Biochemist: The target is a beta/gamma crystallin 'Greek key' domain-containing protein from Aspergillus: MVKVSQLTPLAAVLSGLASAASAQIGFCTDVNFGGTCINFPIVSDTCVDFKGGLTLLYHEVSSVIVPAGFICELYHDYGCTSSSITLLQGRWKGLFSVPNGSGSTMNFNDLTASFSCSPI

The starting binder is a nanobody, numbered sequentially rather than by an antibody scheme: EVQLQASGGGLVQPGGSLRLSCAASGINFSLNVMSWYRQAPGKQREVVATILIDGMTLYQDSVEGRFTISRDMAKNTVYLQMNSLKPEDTAVYFCNAYDVVRDNKEYWGQGTQVTVSS

Backbone model:
Amino acid sequence: MVKVSQLTPLAAVLSGLASAASAQIGFCTDVNFGGTCINFPIVSDTCVDFKGGLTLLYHEVSSVIVPAGFICELYHDYGCTSSSITLLQGRWKGLFSVPNGSGSTMNFNDLTASFSCSPI
Amino acid sequence: EVQLQASGGGLVQPGGSLRLSCAASGINFSLNVMSWYRQAPGKQREVVATILIDGMTLYQDSVEGRFTISRDMAKNTVYLQMNSLKPEDTAVYFCNAYDVVRDNKEYWGQGTQVTVSS
């Protein structure tokens, strides 16, 4: 009898842990998830500037994927300051007409310099 | 305290290879986006290769397929393997760390000169 131990539960646990540790926001430099795309691990309530190796995204983001369980805010200036938009979970094909929190919309295409995400 | 020390530059003939190393201290690699930049005489500093927190790599078009960025988490070291070198790769190469969590700051190493000449 092979005591493989039916360790399927163990493999499932490892898979679950990997899933939980991998929540990511997706950024693409062209609409409809075109151009250069990266996935960035979410660190809750932390402002991330598009500096250093992330400079390719500075004022270039045109589409965004916000993972389930998170809400993200995209800002025009470094340090999560100045004008911003709030993106609920979902696939945002473009940023030319996004809700601005006051009942209207605004164009945020190619305007993001920093972002932060919070769990909901 | 963050310190980055780049090394491995030198003179090489076209078609040759070099491996640059950037030894880091005071940095948690799981929280830093690591990059190699280069600056040729009279040119603006430009990003050449980036390795993201999750290990995804990005390359400037002119070096893709020839250069490989990598890291060794145990040694706190980032590498740039440069193959099929061309005279236009001649530059001072710098490593950069961007700490996206702790202080949202960039850190720079000293440059190492790479010269590709026949």
């Amino acid at each position: 009898m092979v005591k493989v131990s039916q360790l399927t539960p163990l493999a499932a646990v490892l898979s679950g842990l990997a899933s939980a540790a991998s929540a990511q926001i997706g950024f693409c430099t062209d609409v409809n998830f075109g151009g250069t795309c990266i996935n960035f691990p979410i660190v809750s309530d932390t402002c991330v500037d598009f500096k250093g190796g992330l400079t390719l995204l500075y004022h270039e983001v045109s589409s965004v994927i916000v993972p389930a369980g998170f809400i993200c805010e995209l800002y025009h200036d470094y340090g999560c300051t100045s004008s911003s938009i709030t993106l609920l979970q979902g696939r945002w094909k473009g940023l030319f007409s996004v809700p601005n929190g006051s009942g209207s919309t605004m164009n945020f295409n190619d305007l993001t310099a920093s972002f932060s995400c919070s769990p909901i | 305290e963050v310190q980055l020390q780049a090394s491995g530059g030198g003179l090489v003939q076209p078609g040759g290879s070099l491996r640059l190393s950037c030894a880091a201290s005071g940095i948690n690699f799981s929280l830093n986006v690591m990059s190699w930049y280069r600056q040729a005489p009279g040119k603006q500093r430009e990003v050449v290769a980036t390795i993201l927190i999750d290990g995804m790599t990005l390359y400037q078009d002119s070096v893709e397929g020839r250069f490989t960025i990598s890291r060794d988490m145990a040694k706190n070291t980032v590498y740039l393997q440069m193959n099929s070198l061309k005279p236009e790769d001649t530059a001072v190469y710098f490593c950069n760390a961007y700490d996206v969590v702790r202080d949202n700051k960039e850190y720079w190493g000293q440059g190492t000169q790479v010269t590709v000449s026949s």

Where does it sit?

Structural biologist: Its CDR2 loop lies against the target's Ile38 to Pro41 strand. CDR1, CDR3 and framework Tyr37 meet the target's Val48 to Leu54 stretch, where a loop enters a helix. All structures and outcomes here are computed, with no experimental confirmation. Each step changes the best binder so far, the reference.

Biochemist: Does Val33 to Arg with Tyr98 to Phe bind more tightly or more loosely?

Structural biologist: Far more loosely, by prediction. Val33 rests on target Gly53 and Leu54, while Tyr98 hydrogen-bonds to the target's Asp49 backbone. The variant cannot be placed reliably. Arginine may crowd the helix, and phenylalanine lacks the hydroxyl, but their effects are inseparable here.

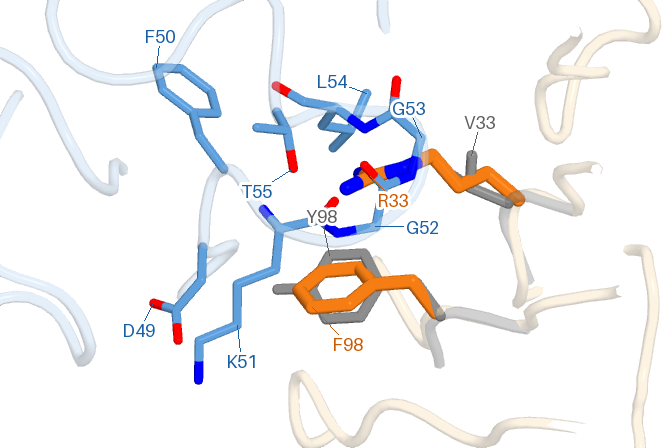
Val33 to Arg and Tyr98 to Phe on the earlier pose, with old side chains gray, new ones orange and target Asp49 to Thr55 blue. In every panel, a dashed line is a polar contact in that particular model; some don't hold up in repeat predictions, and the text doesn't count them.

Biochemist: Characterise the effect of Asp54 to Leu.

Structural biologist: Favourable: predicted binding improves, making this the reference. Aspartate only grazes target Gln24 and Asn39, whereas leucine settles against both and Pro41, probably burying more nonpolar surface.

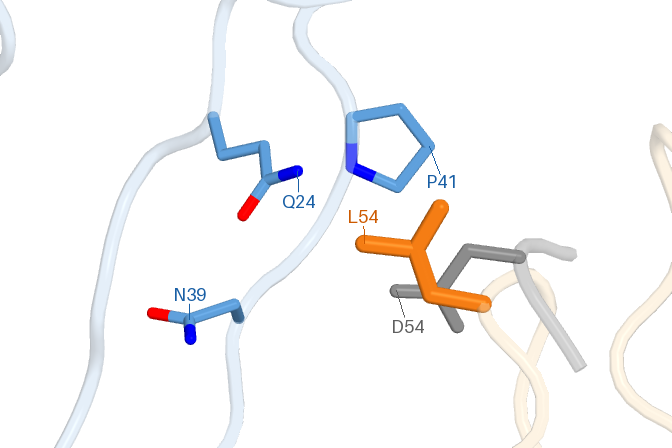
Asp54 to Leu beside target Gln24, Asn39 and Pro41.

Biochemist: Does Ile53 to Phe weaken the interaction?

Structural biologist: Yes, the modelled interaction weakens. Both residues touch target Phe40 and Pro41, but the binder's Leu54 loses target Gln24 and Asn39. The ring may displace its neighbour.

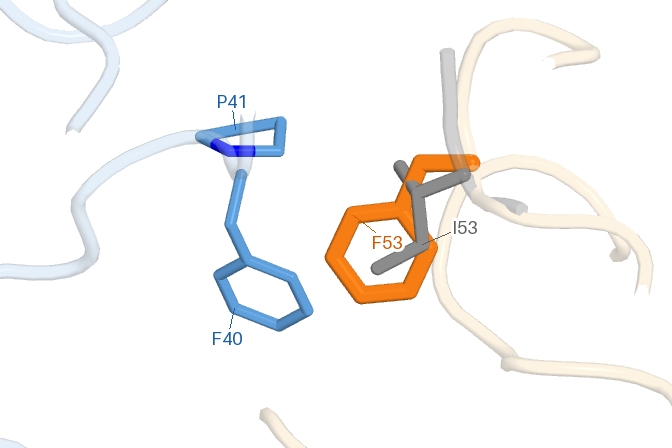
Ile53 to Phe beside target Phe40 and Pro41.

Biochemist: Is binding worse or better with Leu58 to Phe?

Structural biologist: Far worse, as predicted. The side chain trades target Leu56 for Thr36 and Ile38, and binder Leu54 loses target Asn39. A rigid ring seems to fit poorly between helix and strand.

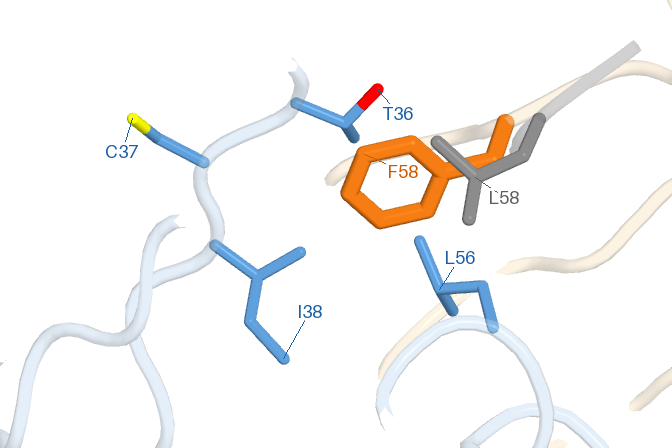
Leu58 to Phe among target Thr36, Ile38 and Leu56.

Biochemist: Does Val33 to Leu with Leu52 to Val tighten or loosen binding?

Structural biologist: It loosens predicted binding greatly. Val33 normally meets target Gly53 and Leu54, and binder Leu52 meets target Ile38. No dependable pose emerges. Both changes preserve hydrophobicity, so shape probably matters.

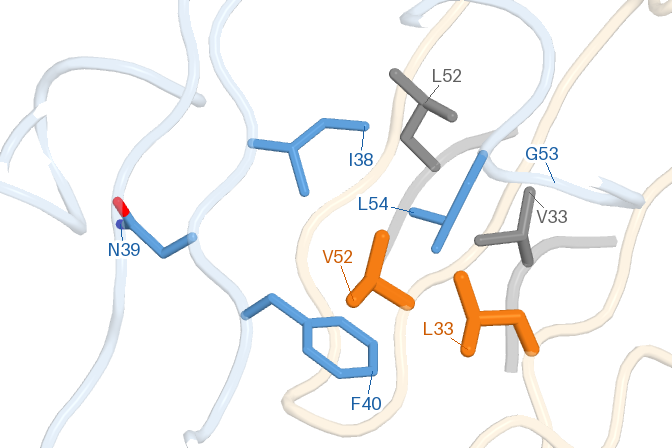
Val33 to Leu and Leu52 to Val near target Ile38, Gly53 and Leu54.

Biochemist: What is the effect of Ile53 to Gln with Lys105 to Arg?

Structural biologist: Favourable: computed binding improves, and both carry forward. Glutamine keeps isoleucine's contacts with target Phe40 and Pro41, while position 105 has no lasting contact either way. Binder Val47 gains target Leu56, and binder Thr50 hydrogen-bonds to the target's Gly53 backbone. Neither change can take sole credit.

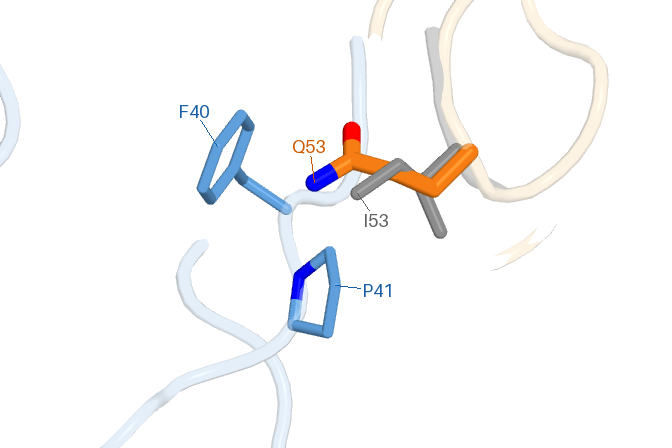
Ile53 to Gln by target Phe40 and Pro41, with the old binder laid onto the new pose.

Biochemist: Does Gln53 to Phe with Met56 to Gln weaken the interaction?

Structural biologist: Yes, severely, in the prediction. Both positions keep their partners, and Gln56 adds a hydrogen bond to the target's Asn39 backbone. However, binder Leu54 again loses target Gln24, casting suspicion on phenylalanine.

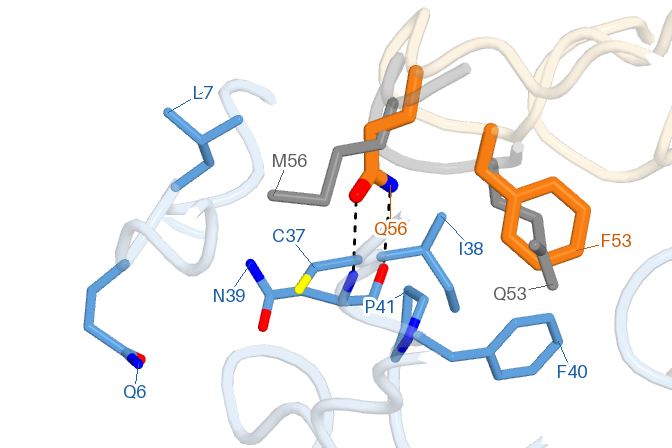
Gln53 to Phe and Met56 to Gln along target Ile38 to Pro41.

Biochemist: Is Leu58 to Ser worse or better?

Structural biologist: Predicted binding is far worse. In this reference, leucine spans target Thr36, Ile38, Leu56 and Leu57. Small, polar serine hardly reaches that mostly hydrophobic patch, presumably leaving it uncovered.

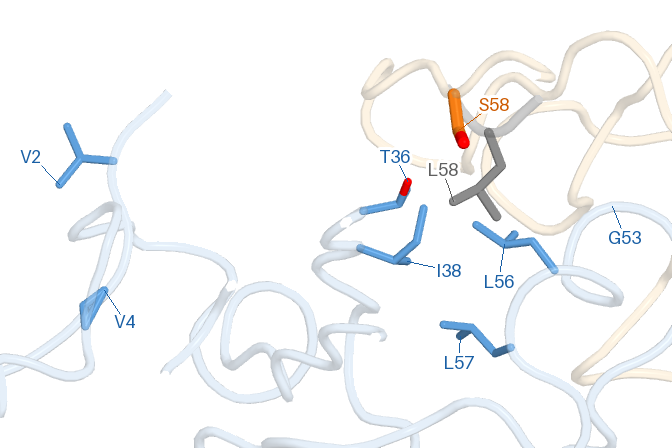
Leu58 to Ser near target Thr36, Ile38, Leu56 and Leu57.

Biochemist: Does Tyr98 to Glu with Val101 to Leu bind more tightly or more loosely?

Structural biologist: More tightly, by prediction, and it becomes the reference. Glu98 gives up tyrosine's packing and its bond to the target's Asp49 backbone. But where Val101 merely brushes the target, leucine reaches its Phe40, Pro41 and Val43, which may outweigh that loss.

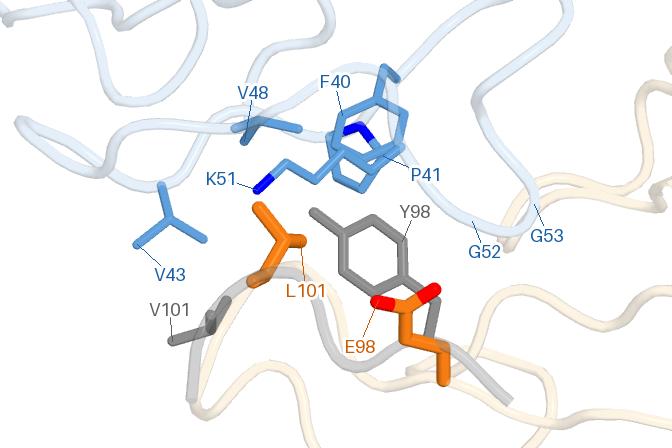
Tyr98 to Glu and Val101 to Leu with target Phe40, Pro41, Val43 and Lys51.

Biochemist: Characterise Met56 to Asp with Glu98 to Tyr.

Structural biologist: Favourable: modelled binding improves, and both are kept. Asp56 retains target Ile38 and replaces packing against Asn39 with a hydrogen bond to its backbone. Tyr98 regains its bond to target Asp49 and lies against Lys51, Gly52 and Leu54 there. Either change could contribute.

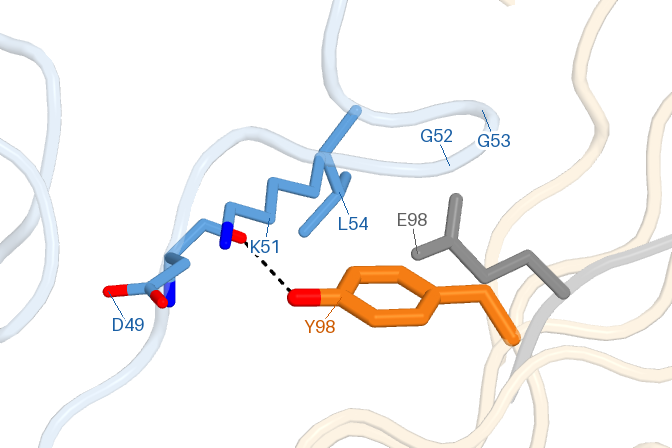
Glu98 to Tyr beside target Asp49, Lys51, Gly52 and Leu54.

Biochemist: Does Leu54 to Val with Tyr98 to Asp weaken the interaction?

Structural biologist: Yes, it is predicted to. The shorter valine keeps target Asn39 but loses Gln24 and Pro41, while aspartate holds none of tyrosine's contacts. The binder shifts, perhaps because both side chains lose reach.

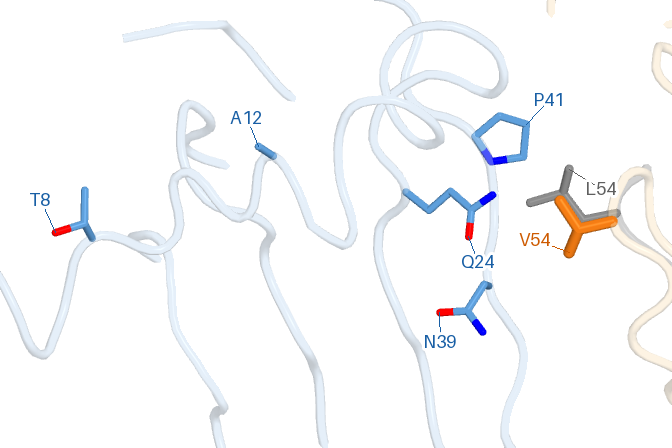
Leu54 to Val near target Gln24, Asn39 and Pro41.

Biochemist: Is binding worse or better with Ser35 to Asn and Asp56 to Lys?

Structural biologist: Far worse in the prediction, with no trustworthy pose. Ser35 skims target Gly53, so asparagine may lack room. Lysine lengthens the side chain and reverses its charge where Asp56 bonds to target Asn39. Both explanations are tentative.

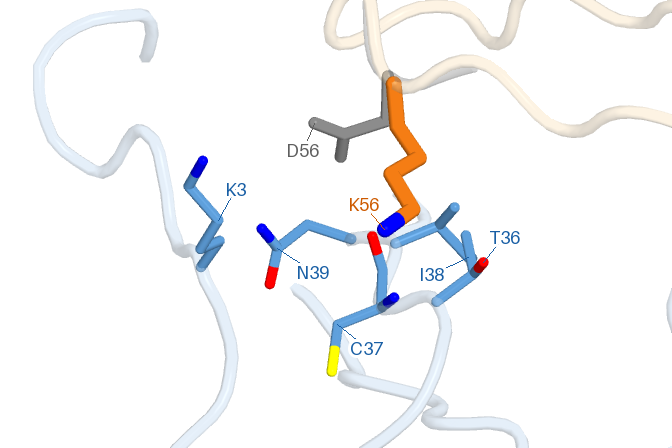
Asp56 to Lys laid onto the earlier pose, near target Ile38 and Asn39.

Biochemist: Does Thr50 to Tyr with Gln53 to Trp tighten or loosen binding?

Structural biologist: Computed binding loosens sharply. Thr50 bonds to the target's Gly53 backbone, and Gln53 lies on target Phe40 and Pro41. Large aromatics could overfill either spot, though the variant's placement is too uncertain to tell.

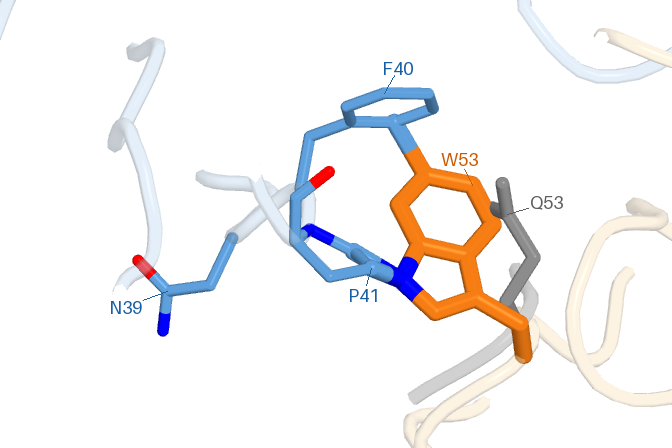
Gln53 to Trp beside target Asn39, Phe40 and Pro41.

Biochemist: Characterise Gln53 to Pro with Val100 to Pro.

Structural biologist: Neutral: predicted binding is about the same, so the reference stays. Pro53 keeps target Phe40 and Pro41; Pro100 keeps target Phe40 and Val48 and adds Leu54. These compact rings appear tolerated.

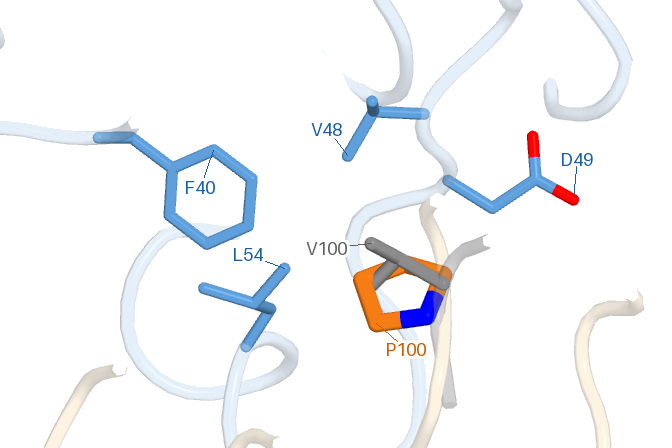
Val100 to Pro among target Phe40, Val48 and Leu54.

Biochemist: Does Leu54 to Ile with Tyr98 to Arg weaken the interaction?

Structural biologist: Yes, greatly, as modelled. Isoleucine loses target Gln24 and Pro41, arginine finds no stable partner in tyrosine's place, and the pose moves. Like valine, isoleucine branches near the backbone and may fit poorly, but both steps also remove Tyr98.

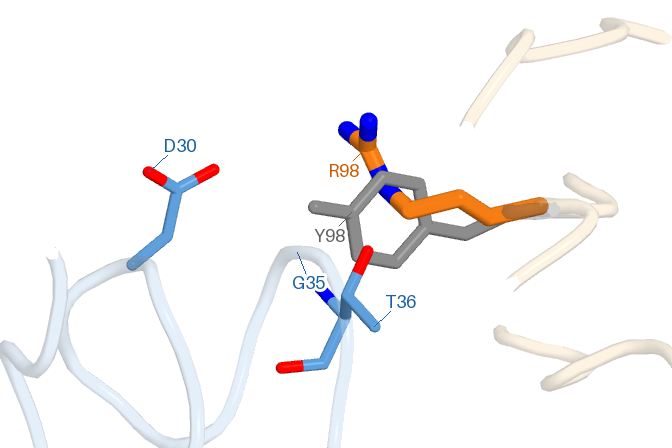
Tyr98 to Arg near target Asp30, Gly35 and Thr36, with the old binder laid onto the new pose.

Biochemist: Is Gln53 to Pro with Asn104 to Glu worse or better?

Structural biologist: Worse, by prediction. Asn104 hydrogen-bonds to target Asp49, whereas glutamate puts a negative charge beside that acid. Pro53 keeps its contacts and seems tolerated in its other pairing, so repulsion is the likelier cause.

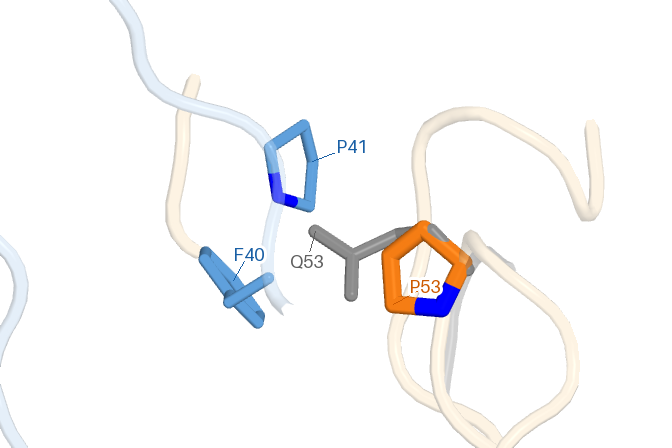
Gln53 to Pro beside target Phe40 and Pro41.

Biochemist: Does Val100 to Pro with Asp103 to Ser bind more tightly or more loosely?

Structural biologist: Neither; it is expected to bind about as well, and is not kept. Proline here touches target Phe40 and Val48 more lightly than valine does, and neither residue at 103 engages the target consistently.

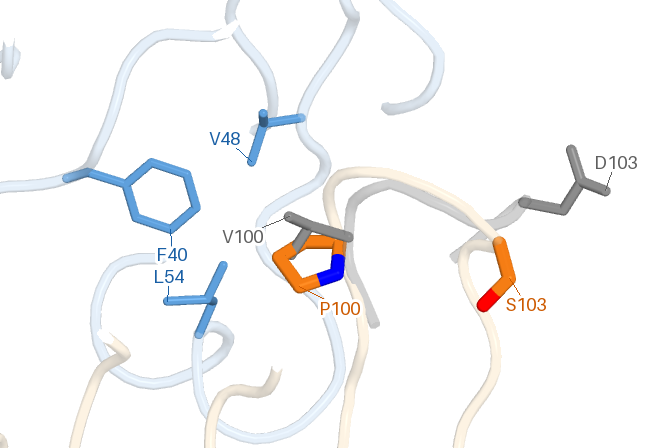
Val100 to Pro and Asp103 to Ser with target Phe40, Val48 and Leu54.

Biochemist: Characterise Val33 to Tyr with Asp56 to Met.

Structural biologist: Very unfavourable: predicted binding suffers, and no reliable pose forms. Methionine cannot reproduce aspartate's bond to target Asn39, but earlier references accommodate it. I suspect tyrosine is too large for valine's place against target Gly53 and Leu54.

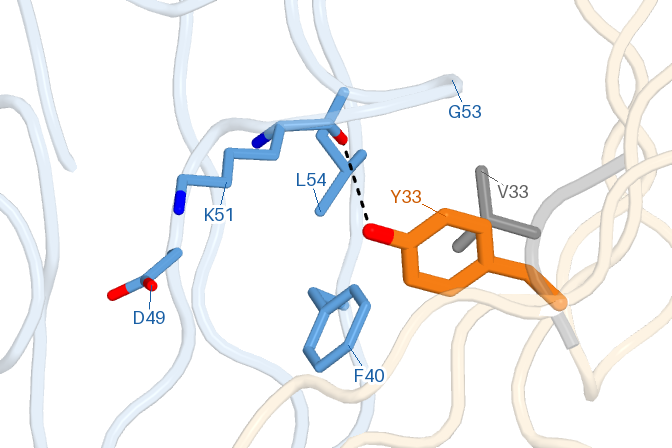
Val33 to Tyr near target Phe40, Gly53 and Leu54.

Biochemist: Does Ser30 to Thr weaken the interaction?

Structural biologist: No, the modelled interaction is essentially unaffected, and the reference stands. Neither side chain makes a persistent target contact.

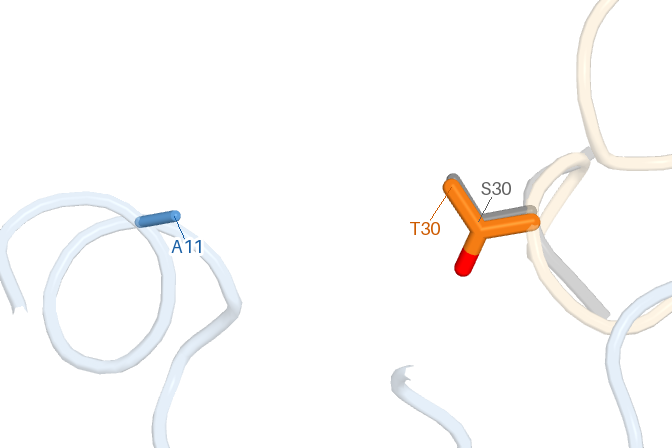
Ser30 to Thr with target Ala11.

Biochemist: Which design is best overall?

Structural biologist: The one with Gln53, Leu54, Asp56, Leu101 and Arg105, which has a confidently modelled interface and far better predicted binding than the start: EVQLQASGGGLVQPGGSLRLSCAASGINFSLNVMSWYRQAPGKQREVVATILQLGDTLYQDSVEGRFTISRDMAKNTVYLQMNSLKPEDTAVYFCNAYDVLRDNREYWGQGTQVTVSS

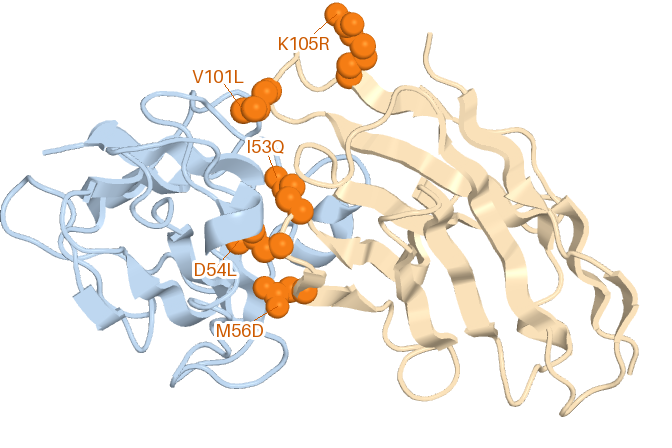
The final complex, with the target pale blue, the binder pale orange and side chains that differ from the start as orange spheres.

Biochemist: What does this target want from a binder?

Structural biologist: The predictions favour aliphatic packing along its strand: binder Leu54 against target Gln24, Asn39 and Pro41, binder Leu52 on target Ile38 and Phe40, and binder Leu58 bridging to the helix. They also favour small Val33 and Thr50 against target Gly53, and hydrogen bonds from binder Tyr37, Thr50, Asp56 and Tyr98 to the target's backbone. In CDR3, hydrophobic Val100 and Leu101 cover target Phe40, Val48 and Val43, while neutral Asn104 suits target Asp49.

Single changes argue against phenylalanine at binder position 53, and phenylalanine or serine at 58. Paired changes argue, less certainly, against extra bulk at 33 or 50, branching near the backbone at 54, and a negative charge at 104.